Interviewer: The target is a DUF551 domain-containing protein from Alphaproteobacteria.

Target sequence: MNVDWISIADKVPDDGTNVLVTTEYAGKRYVTAAHRHGAFWLGSESHEVLLGDVVAWVELPEPWSS

Starting antibody Fv, with heavy (HC) and light (LC) chains each numbered sequentially: VH: EVQLVESGGGLVQPGRSLKLSCLASGSTFIFDYMKWIRQAPGKGLEWVASISRDGDSTYYADTVKGRFTISRDNARNTLYLQMTSLRSEDTALYYCAAELQRIRGQPRFFWGPGTVVTVSS VL: EIVLTQSPTTMAASPGEKVTLNCLASSSVNFMTWYQQKSGASPKLWIYGTSNLVSGVPNRFSGSGSGTSYSLAISSMEAEDVATYYCLHFDDSQKETFGAGTKLELK

Computed backbone of the complex, before any changes:
């Protein structure tokens, strides 16, 4: 099953909405939770400005239940 | 070349209303945050209000909340600030500012030259 | 409700001197933003995310700090660095707060 990543070139999430993002930094890609503040992305856990390029996002999944 | 140009400032009496505009020219971008920031004569910068890309979220400094309304018209590339119940403390140069996320590289930041609002009896 | 206290209020430096401008937050914050404003001009974003220079900012500028204590430094003062520098805080609340500014003058 593939995650349906959305390119930021196509669409951005609403400001302040926590999402998963793919960042590109120093030639590597990472996944983290973040939200937008205008033109900046802030890490949802770190509360710091993300320094790499945010290239794609996807809505946070529902918490696991069972 | 992108330019932001504010208009609508002037001299008004306390208690009156005024609407500021900021036109973005030289681009078809839809900016991310757009903002109003003011500077009283001889004083520092004060953030006034921000509005999200689609206009769905608005944020205000406590000093203006309930009196000022920020809005934007992306089809016209224009930002607005409706000011009501103006006070002498609102006297300032009002700057329009905009932020643009880039797919690669640093975000871009734009400021206008400002429009003067004077609230005086 | 963060208050930013900048010090000194005014500073004079000779060409070539090291300059350090301070910004103290009333409680711990995760990063700091800095603006430069020259007399008669609109402000410019100068440093974001504590230490990241905006494109075009000379490499003699640096930003540092953590917690409540942040600074902007100039390794060697130049005449073009004369300006007022403001620190700015923003966070998840989406509200923004400027410090009162430090006016940097040429001695």
């Amino acid at each position: 099953m593939n995650v349906d990543w959305i390119s930021i070139a196509d669409k951005v999430p609403d400001d302040g909405t926590n999402v998963l993002v793919t960042t590109e930094y120093a030639g590597k890609r990472y996944v983290t939770a973040a939200h937008r503040h205008g033109a900046f992305w802030l890490g949802s856990e770190s509360h710091e400005v993300l320094l790499g390029d945010v290239v794609a996002w996807v809505e946070l999944p529902e918490p696991w239940s069972s | 070349e992108v330019q932001l140009v504010e208009s609508g400032g002037g001299l008004v009496q306390p208690g009156r209303s005024l609407k500021l505009s900021c036109l973005a020219s030289g681009s078809t971008f839809i900016f991310d945050y757009m903002k109003w920031i003011r500077q009283a004569p001889g004083k520092g910068l004060e953030w006034v209000a921000s509005i999200s890309r689609d206009g769905d979220s608005t944020y205000y400094a406590d000093t203006v909340k309930g009196r000022f309304t920020i809005s934007r018209d992306n089809a016209r590339n224009t930002l607005y600030l409706q000011m009501t119940s103006l006070r002498s403390e609102d006297t300032a140069l009002y700057y329009c500012a905009a932020e643009l996320q880039r797919i690669r590289g640093q975000p871009r930041f734009f400021w206008g030259p400002g429009t003067v609002v004077t609230v005086s009896s | 409700e963060i208050v930013l206290t900048q010090s000194p209020t005014t500073m004079a430096a000779s060409p070539g001197e090291k300059v350090t401008l301070n910004c103290l937050a009333s409680s711990s914050v995760n990063f700091m933003t800095w603006y430069q404003q020259k007399s008669g001009a609109s402000p410019k974003l100068w440093i974001y995310g504590t230490s990241n220079l905006v494109s075009g900012v000379p490499n003699r500028f640096s930003g540092s700090g953590s917690g409540t204590s942040y600074s902007l430094a100039i390794s060697s003062m130049e005449a073009e660095d004369v300006a007022t520098y403001y620190c700015l805080h923003f966070d998840d609340s989406q509200k923004e707060t400027f410090g009162a500014g430090t006016k940097l003058e040429l001695k």

Designer: All structures and binding changes here are computed, not measured, and reflect how a structure prediction model rates each variant's interface.

Interviewer: What happens in the first round, with HC Glu99→Asp + LC Asn30→His?

Designer: Predicted affinity rises, and this becomes the reference. In CDR-L1, His30 keeps the contact with target His47 and adds a hydrogen bond to the Ser46 backbone. In CDR-H3, the shorter Asp99 still touches target Ala39 but loses the backbone hydrogen bond. HC Tyr59 and LC Gln94 also gain bonds to the target backbone, so the benefit may be distributed.

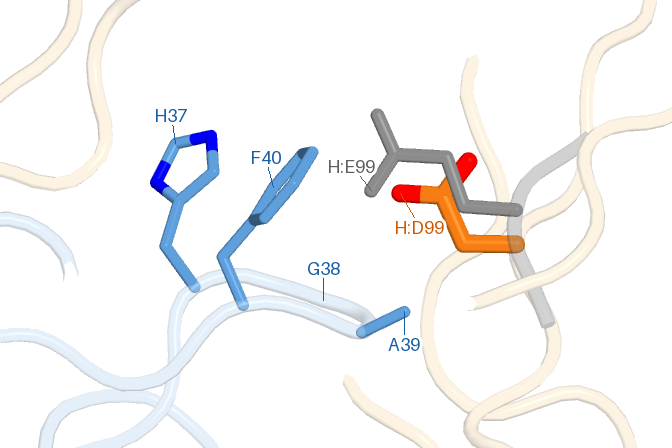
HC Glu99→Asp beside target His37 to Phe40, with the old side chain gray, the new one orange and target residues blue. In every panel, a dashed line is a polar contact in that particular model; the text follows the consensus of the predictions, so the two can differ.

Interviewer: And LC His30→Ser + LC Gln94→Lys?

Designer: That ranks lower, and we keep the reference. His30 bonded to target Ser46, and Gln94, in CDR-L3, to Arg36 and His37. The variant cannot be placed reliably, so its contacts are unknown. A positive lysine near target Arg36 might be unfavorable.

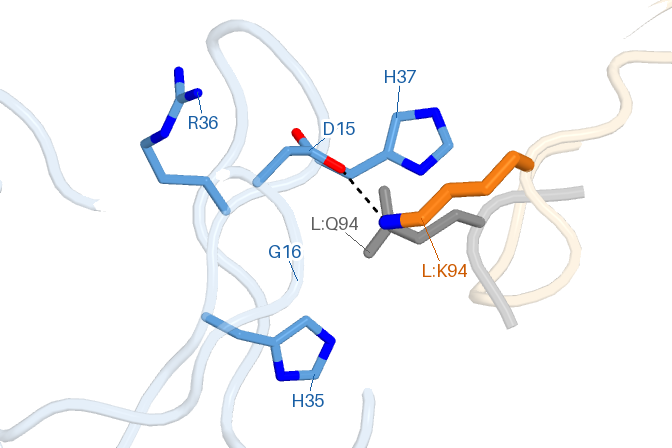
LC Gln94→Lys with target Asp15, Gly16, His35, Arg36 and His37.

Interviewer: How about HC Asp56→Ser + LC Phe31→Leu + LC Asp91→Gly?

Designer: Predicted affinity falls, so these are dropped. Ser56 removes a negative charge near target Asp14, and position 91 has little contact either way. But Phe31 lay against target Leu42, Glu48 and Val49, whereas leucine only grazes Leu42 and His47. The binder shifts and loses other contacts, possibly for want of that broad ring.

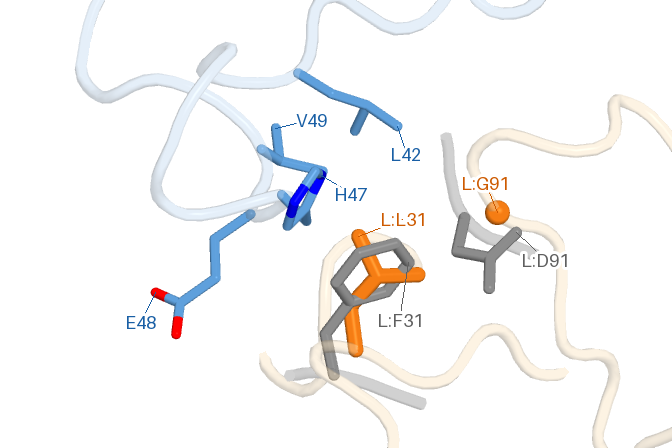
LC Phe31→Leu + LC Asp91→Gly near target Leu42, His47, Glu48 and Val49.

Interviewer: What comes of HC Tyr33→Phe + LC Asp92→Ser + LC Gln94→Gly?

Designer: It ranks higher and is the new reference. Phe33, in CDR-H1, covers target Asp15, His37 and Gly38 just as tyrosine did. Ser92 touches target His35 but gives up the hydrogen bonds to it and His47, and Gly94 loses those to Arg36 and His37. Meanwhile HC Asp99 gains a bond to the Ala39 backbone. Smaller CDR-L3 side chains may let the heavy chain settle better.

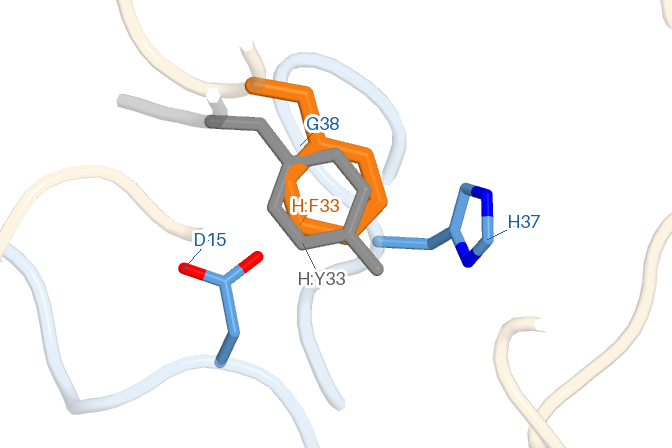
HC Tyr33→Phe against target Asp15, His37 and Gly38.

Interviewer: Next is HC Asp32→Tyr + HC Arg104→Val.

Designer: Predicted affinity falls sharply, and the reference stands. Asp32 formed a salt bridge with target Arg36, and Arg104, in CDR-H3, with Glu24. No dependable pose emerges, but neither neutral replacement could preserve its charge pair, which is a plausible cause.

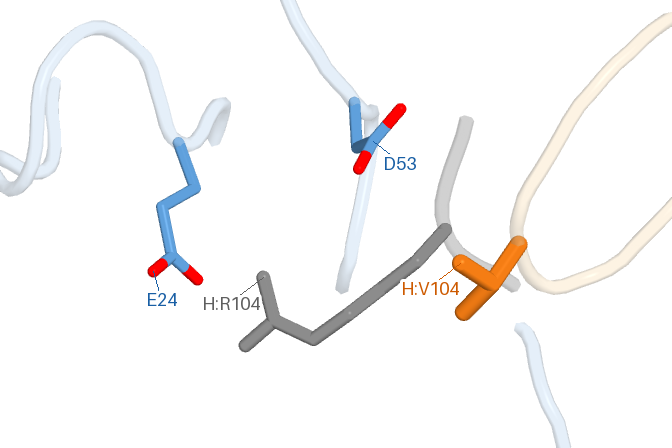
HC Arg104→Val with target Glu24 and Asp53.

Interviewer: What about HC Asp32→Ile + LC Phe31→Met + LC Tyr48→Arg?

Designer: It ranks far lower and is discarded. The binding arrangement is uncertain, so I can only say what is removed: the charge that paired with target Arg36, the Phe31 ring on Leu42 and Val49, and the framework Tyr48 ring on Phe40 and Val49. Arginine seems a poor partner for that hydrophobic patch.

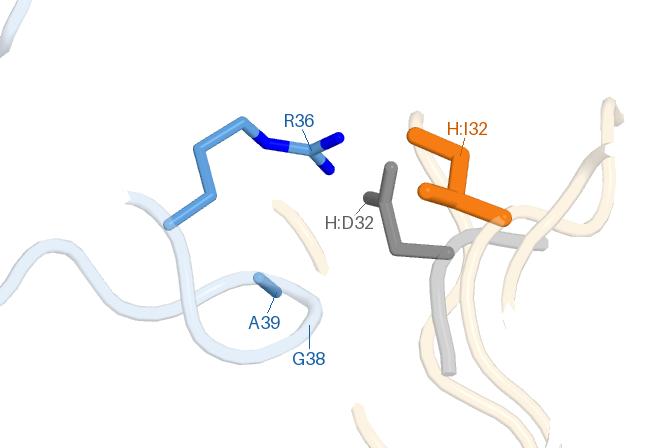
HC Asp32→Ile, overlaid on the reference pose, with target Arg36, Gly38 and Ala39.

Interviewer: Where does HC Ser57→Lys + LC Phe90→Trp land?

Designer: Higher than the reference, which it replaces. In CDR-H2, serine scarcely reached target Asp15, while the longer lysine hydrogen-bonds to its backbone. In CDR-L3, tryptophan keeps the contacts with target His37 and Phe40 and extends to Leu42 and Val49. Fuller coverage of this patch probably helps, though either edit could be responsible.

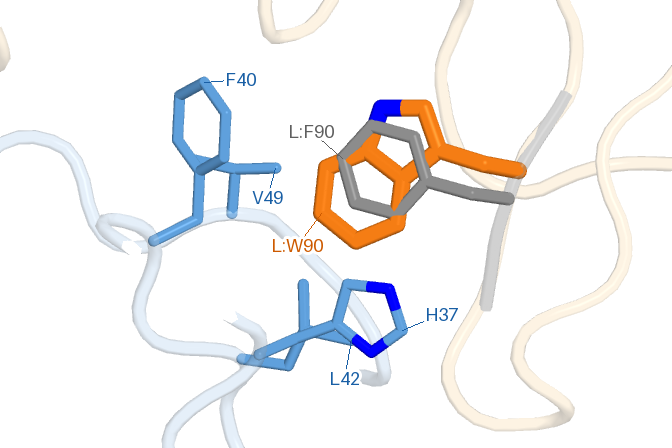
LC Phe90→Trp among target His37, Phe40, Leu42 and Val49.

Interviewer: And HC Gly105→Arg + HC Pro107→Leu?

Designer: Predicted affinity drops steeply, so neither stays. Arg105 forms a salt bridge with target Asp53 in place of glycine's backbone hydrogen bond, and Leu107 keeps Ala39 but loses Phe40. Along the same loop, Gln101 loses target Trp41, Ile103 loses Ala9, and Arg104 loses Glu24. Glycine and proline have unusual backbone preferences and may hold CDR-H3 in shape.

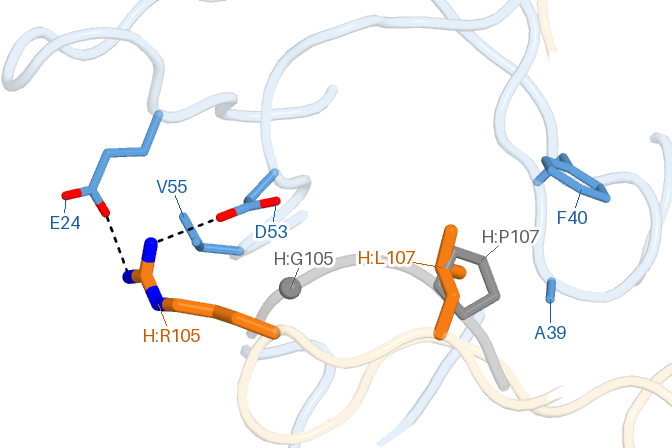
HC Gly105→Arg + HC Pro107→Leu with target Glu24, Ala39, Phe40, Asp53 and Val55.

Interviewer: How does LC His30→Asn + LC Ser92→Leu fare?

Designer: It ranks much lower, and we keep the reference. Asn30 touches target His47 as histidine did, and Leu92 reaches beyond His35 to His37 and Leu42. The contacts don't explain the drop, although crowding at position 92 is conceivable.

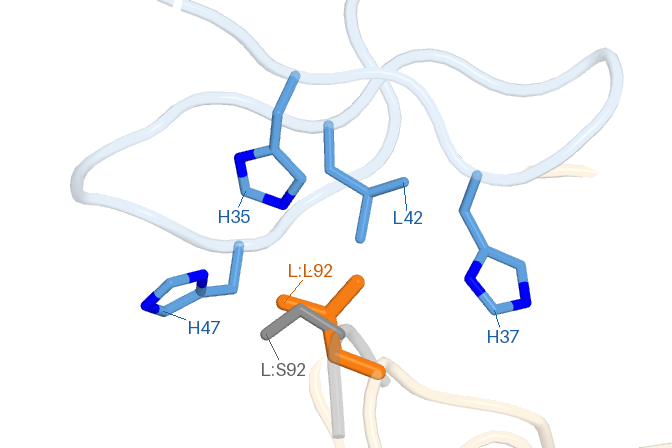
LC Ser92→Leu near target His35, His37, Leu42 and His47.

Interviewer: What follows from HC Phe33→Gln + HC Leu100→Gly?

Designer: A large fall in predicted affinity, so both are dropped. Gln33 hydrogen-bonds to target His37 but gives up the ring's packing across Asp15, His37 and Gly38. Position 100 hardly meets the target either way, yet HC Asp32 and Gln101 both lose Ala39. Position 33 may prefer a nonpolar side chain, or glycine may loosen CDR-H3.

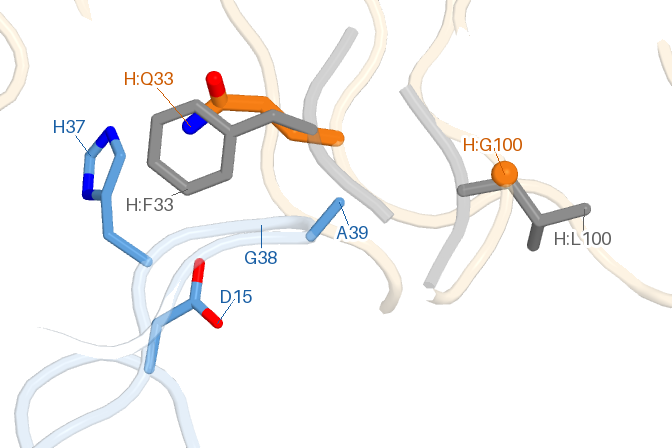
HC Phe33→Gln + HC Leu100→Gly with target Asp15, His37, Gly38 and Ala39.

Interviewer: Then HC Asp32→Gly + HC Asp56→Tyr + LC Tyr48→Asp?

Designer: This ranks far below the reference, which stays, and it has no trustworthy pose. Tyr56 removes a like charge near target Asp14, but Gly32 cannot pair with Arg36, and Asp48 substitutes a charge for the ring on Phe40. Either loss could matter.

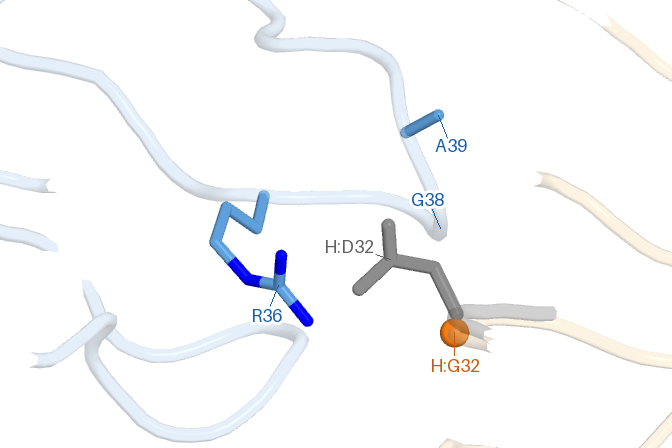
HC Asp32→Gly, superimposed on the reference pose, with target Arg36, Gly38 and Ala39.

Interviewer: What do HC Phe33→Asp + HC Lys57→Ser + LC Ser92→Tyr do?

Designer: Predicted affinity falls a long way, and none is kept. With the placement unresolved, I can only infer why. Asp33 would bring a negative charge near target Asp15, serine is probably too short for Lys57's bond to that residue, and Tyr92 adds bulk beside target His35.

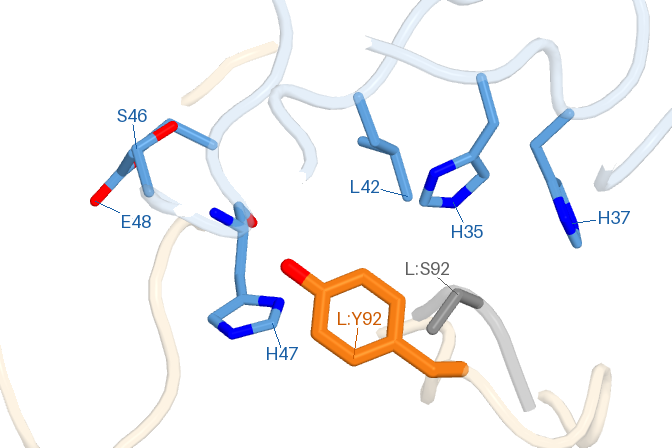
LC Ser92→Tyr, overlaid on the reference pose, with target His35, His37, Leu42 and Ser46 to Glu48.

Interviewer: And HC Arg104→Lys + LC Gly49→Ser?

Designer: The pair ranks far lower, leaving the reference unchanged. In the reference, Arg104 bridges to both target Glu24 and Asp53, while lysine merely brushes Asp53. Ser49, in CDR-L2, gains contact with target Val49, but HC Gln101 loses its bond to Trp41. Arginine's reach and broad guanidinium group may matter as well as its charge.

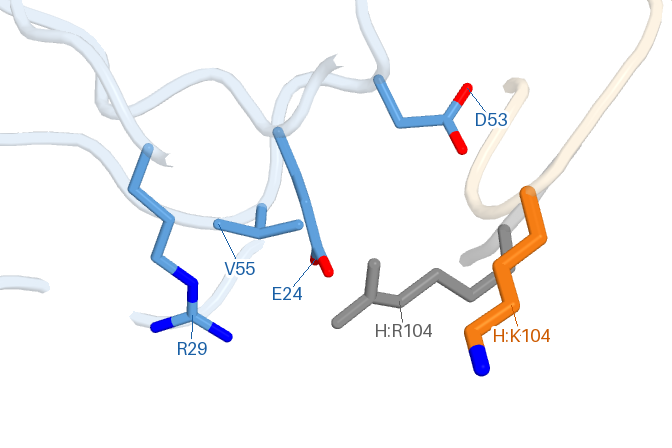
HC Arg104→Lys with target Glu24, Arg29, Asp53 and Val55.

Interviewer: How about HC Ile30→Lys + HC Phe33→Gln + LC Trp90→Phe?

Designer: Predicted affinity is much lower, so we keep the reference. HC position 30 makes no consistent contact before or after. Gln33 retains only target Gly38, and Phe90 no longer reaches Val49. New hydrogen bonds appear elsewhere, to target Val12, Thr17 and His37, but apparently cannot make up for the lost packing.

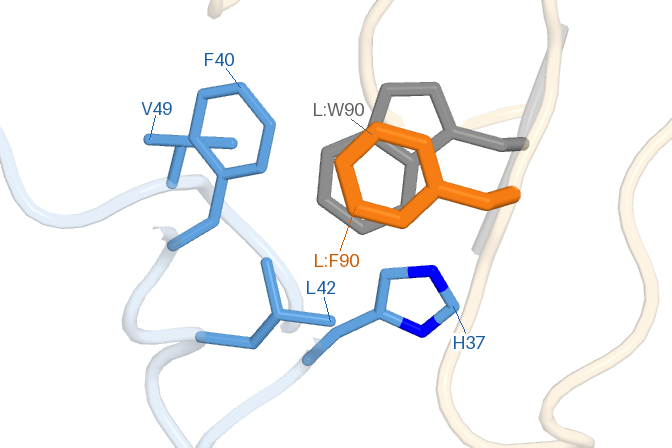
LC Trp90→Phe among target His37, Phe40, Leu42 and Val49.

Interviewer: What happens with HC Phe33→Leu + HC Asp54→Lys + HC Leu100→Val?

Designer: It ranks higher and becomes the reference. In CDR-H2, Lys54 turns a likely repulsion with target Asp14 into a salt bridge, the most obvious explanation, though it is not tested alone. Leu33 touches only target His37, so a ring is not essential there. Val100 stays at the margin of Ala39, and HC Ile103 gains contact with target Ile8.

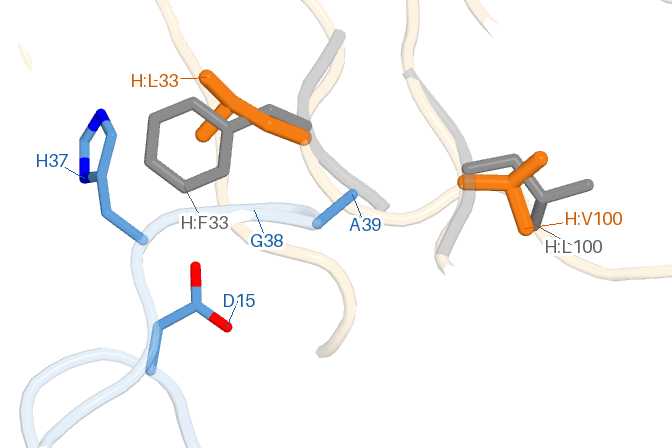
HC Phe33→Leu + HC Leu100→Val with target Asp15, His37, Gly38 and Ala39.

Interviewer: Which design is best overall?

Designer: That one, which ranks far above the start and has a confidently predicted interface. It carries HC Leu33, Lys54, Lys57, Asp99 and Val100, with LC His30, Trp90, Ser92 and Gly94.

Final sequence: VH: EVQLVESGGGLVQPGRSLKLSCLASGSTFIFDLMKWIRQAPGKGLEWVASISRKGDKTYYADTVKGRFTISRDNARNTLYLQMTSLRSEDTALYYCAADVQRIRGQPRFFWGPGTVVTVSS VL: EIVLTQSPTTMAASPGEKVTLNCLASSSVHFMTWYQQKSGASPKLWIYGTSNLVSGVPNRFSGSGSGTSYSLAISSMEAEDVATYYCLHWDSSGKETFGAGTKLELK

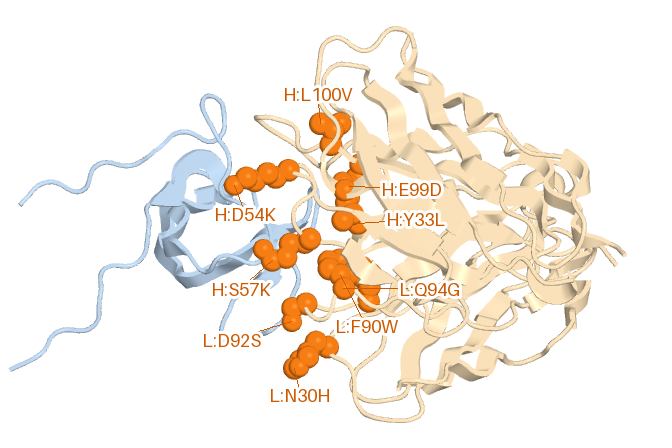
The whole final complex, with the target pale blue, the binder pale orange and side chains that differ from the start as orange spheres.

Interviewer: So what does this target want from a binder?

Designer: Since the edits come in groups, single positions are inferences. The predictions favor aromatic side chains at LC 31, 48 and 90 and HC 109 over target Phe40, Leu42 and Val49, and a largely nonpolar one at HC 33 against His37. They also favor matched charges: HC Asp32 for target Arg36, HC Arg104 for Glu24, and HC Lys54 for Asp14, with HC Lys57 reaching the Asp15 backbone.

In CDR-H3, the favored designs keep Gly105 and Pro107, with Asp99 and Gln101 bonding to target Ala39 and Trp41. In CDR-L3, they have small residues at 92 and 94. The predictions argue against bulk at LC 92, glutamine or aspartate at HC 33, charges at LC 48, and replacing HC Asp32 or Arg104, even with lysine in the latter case.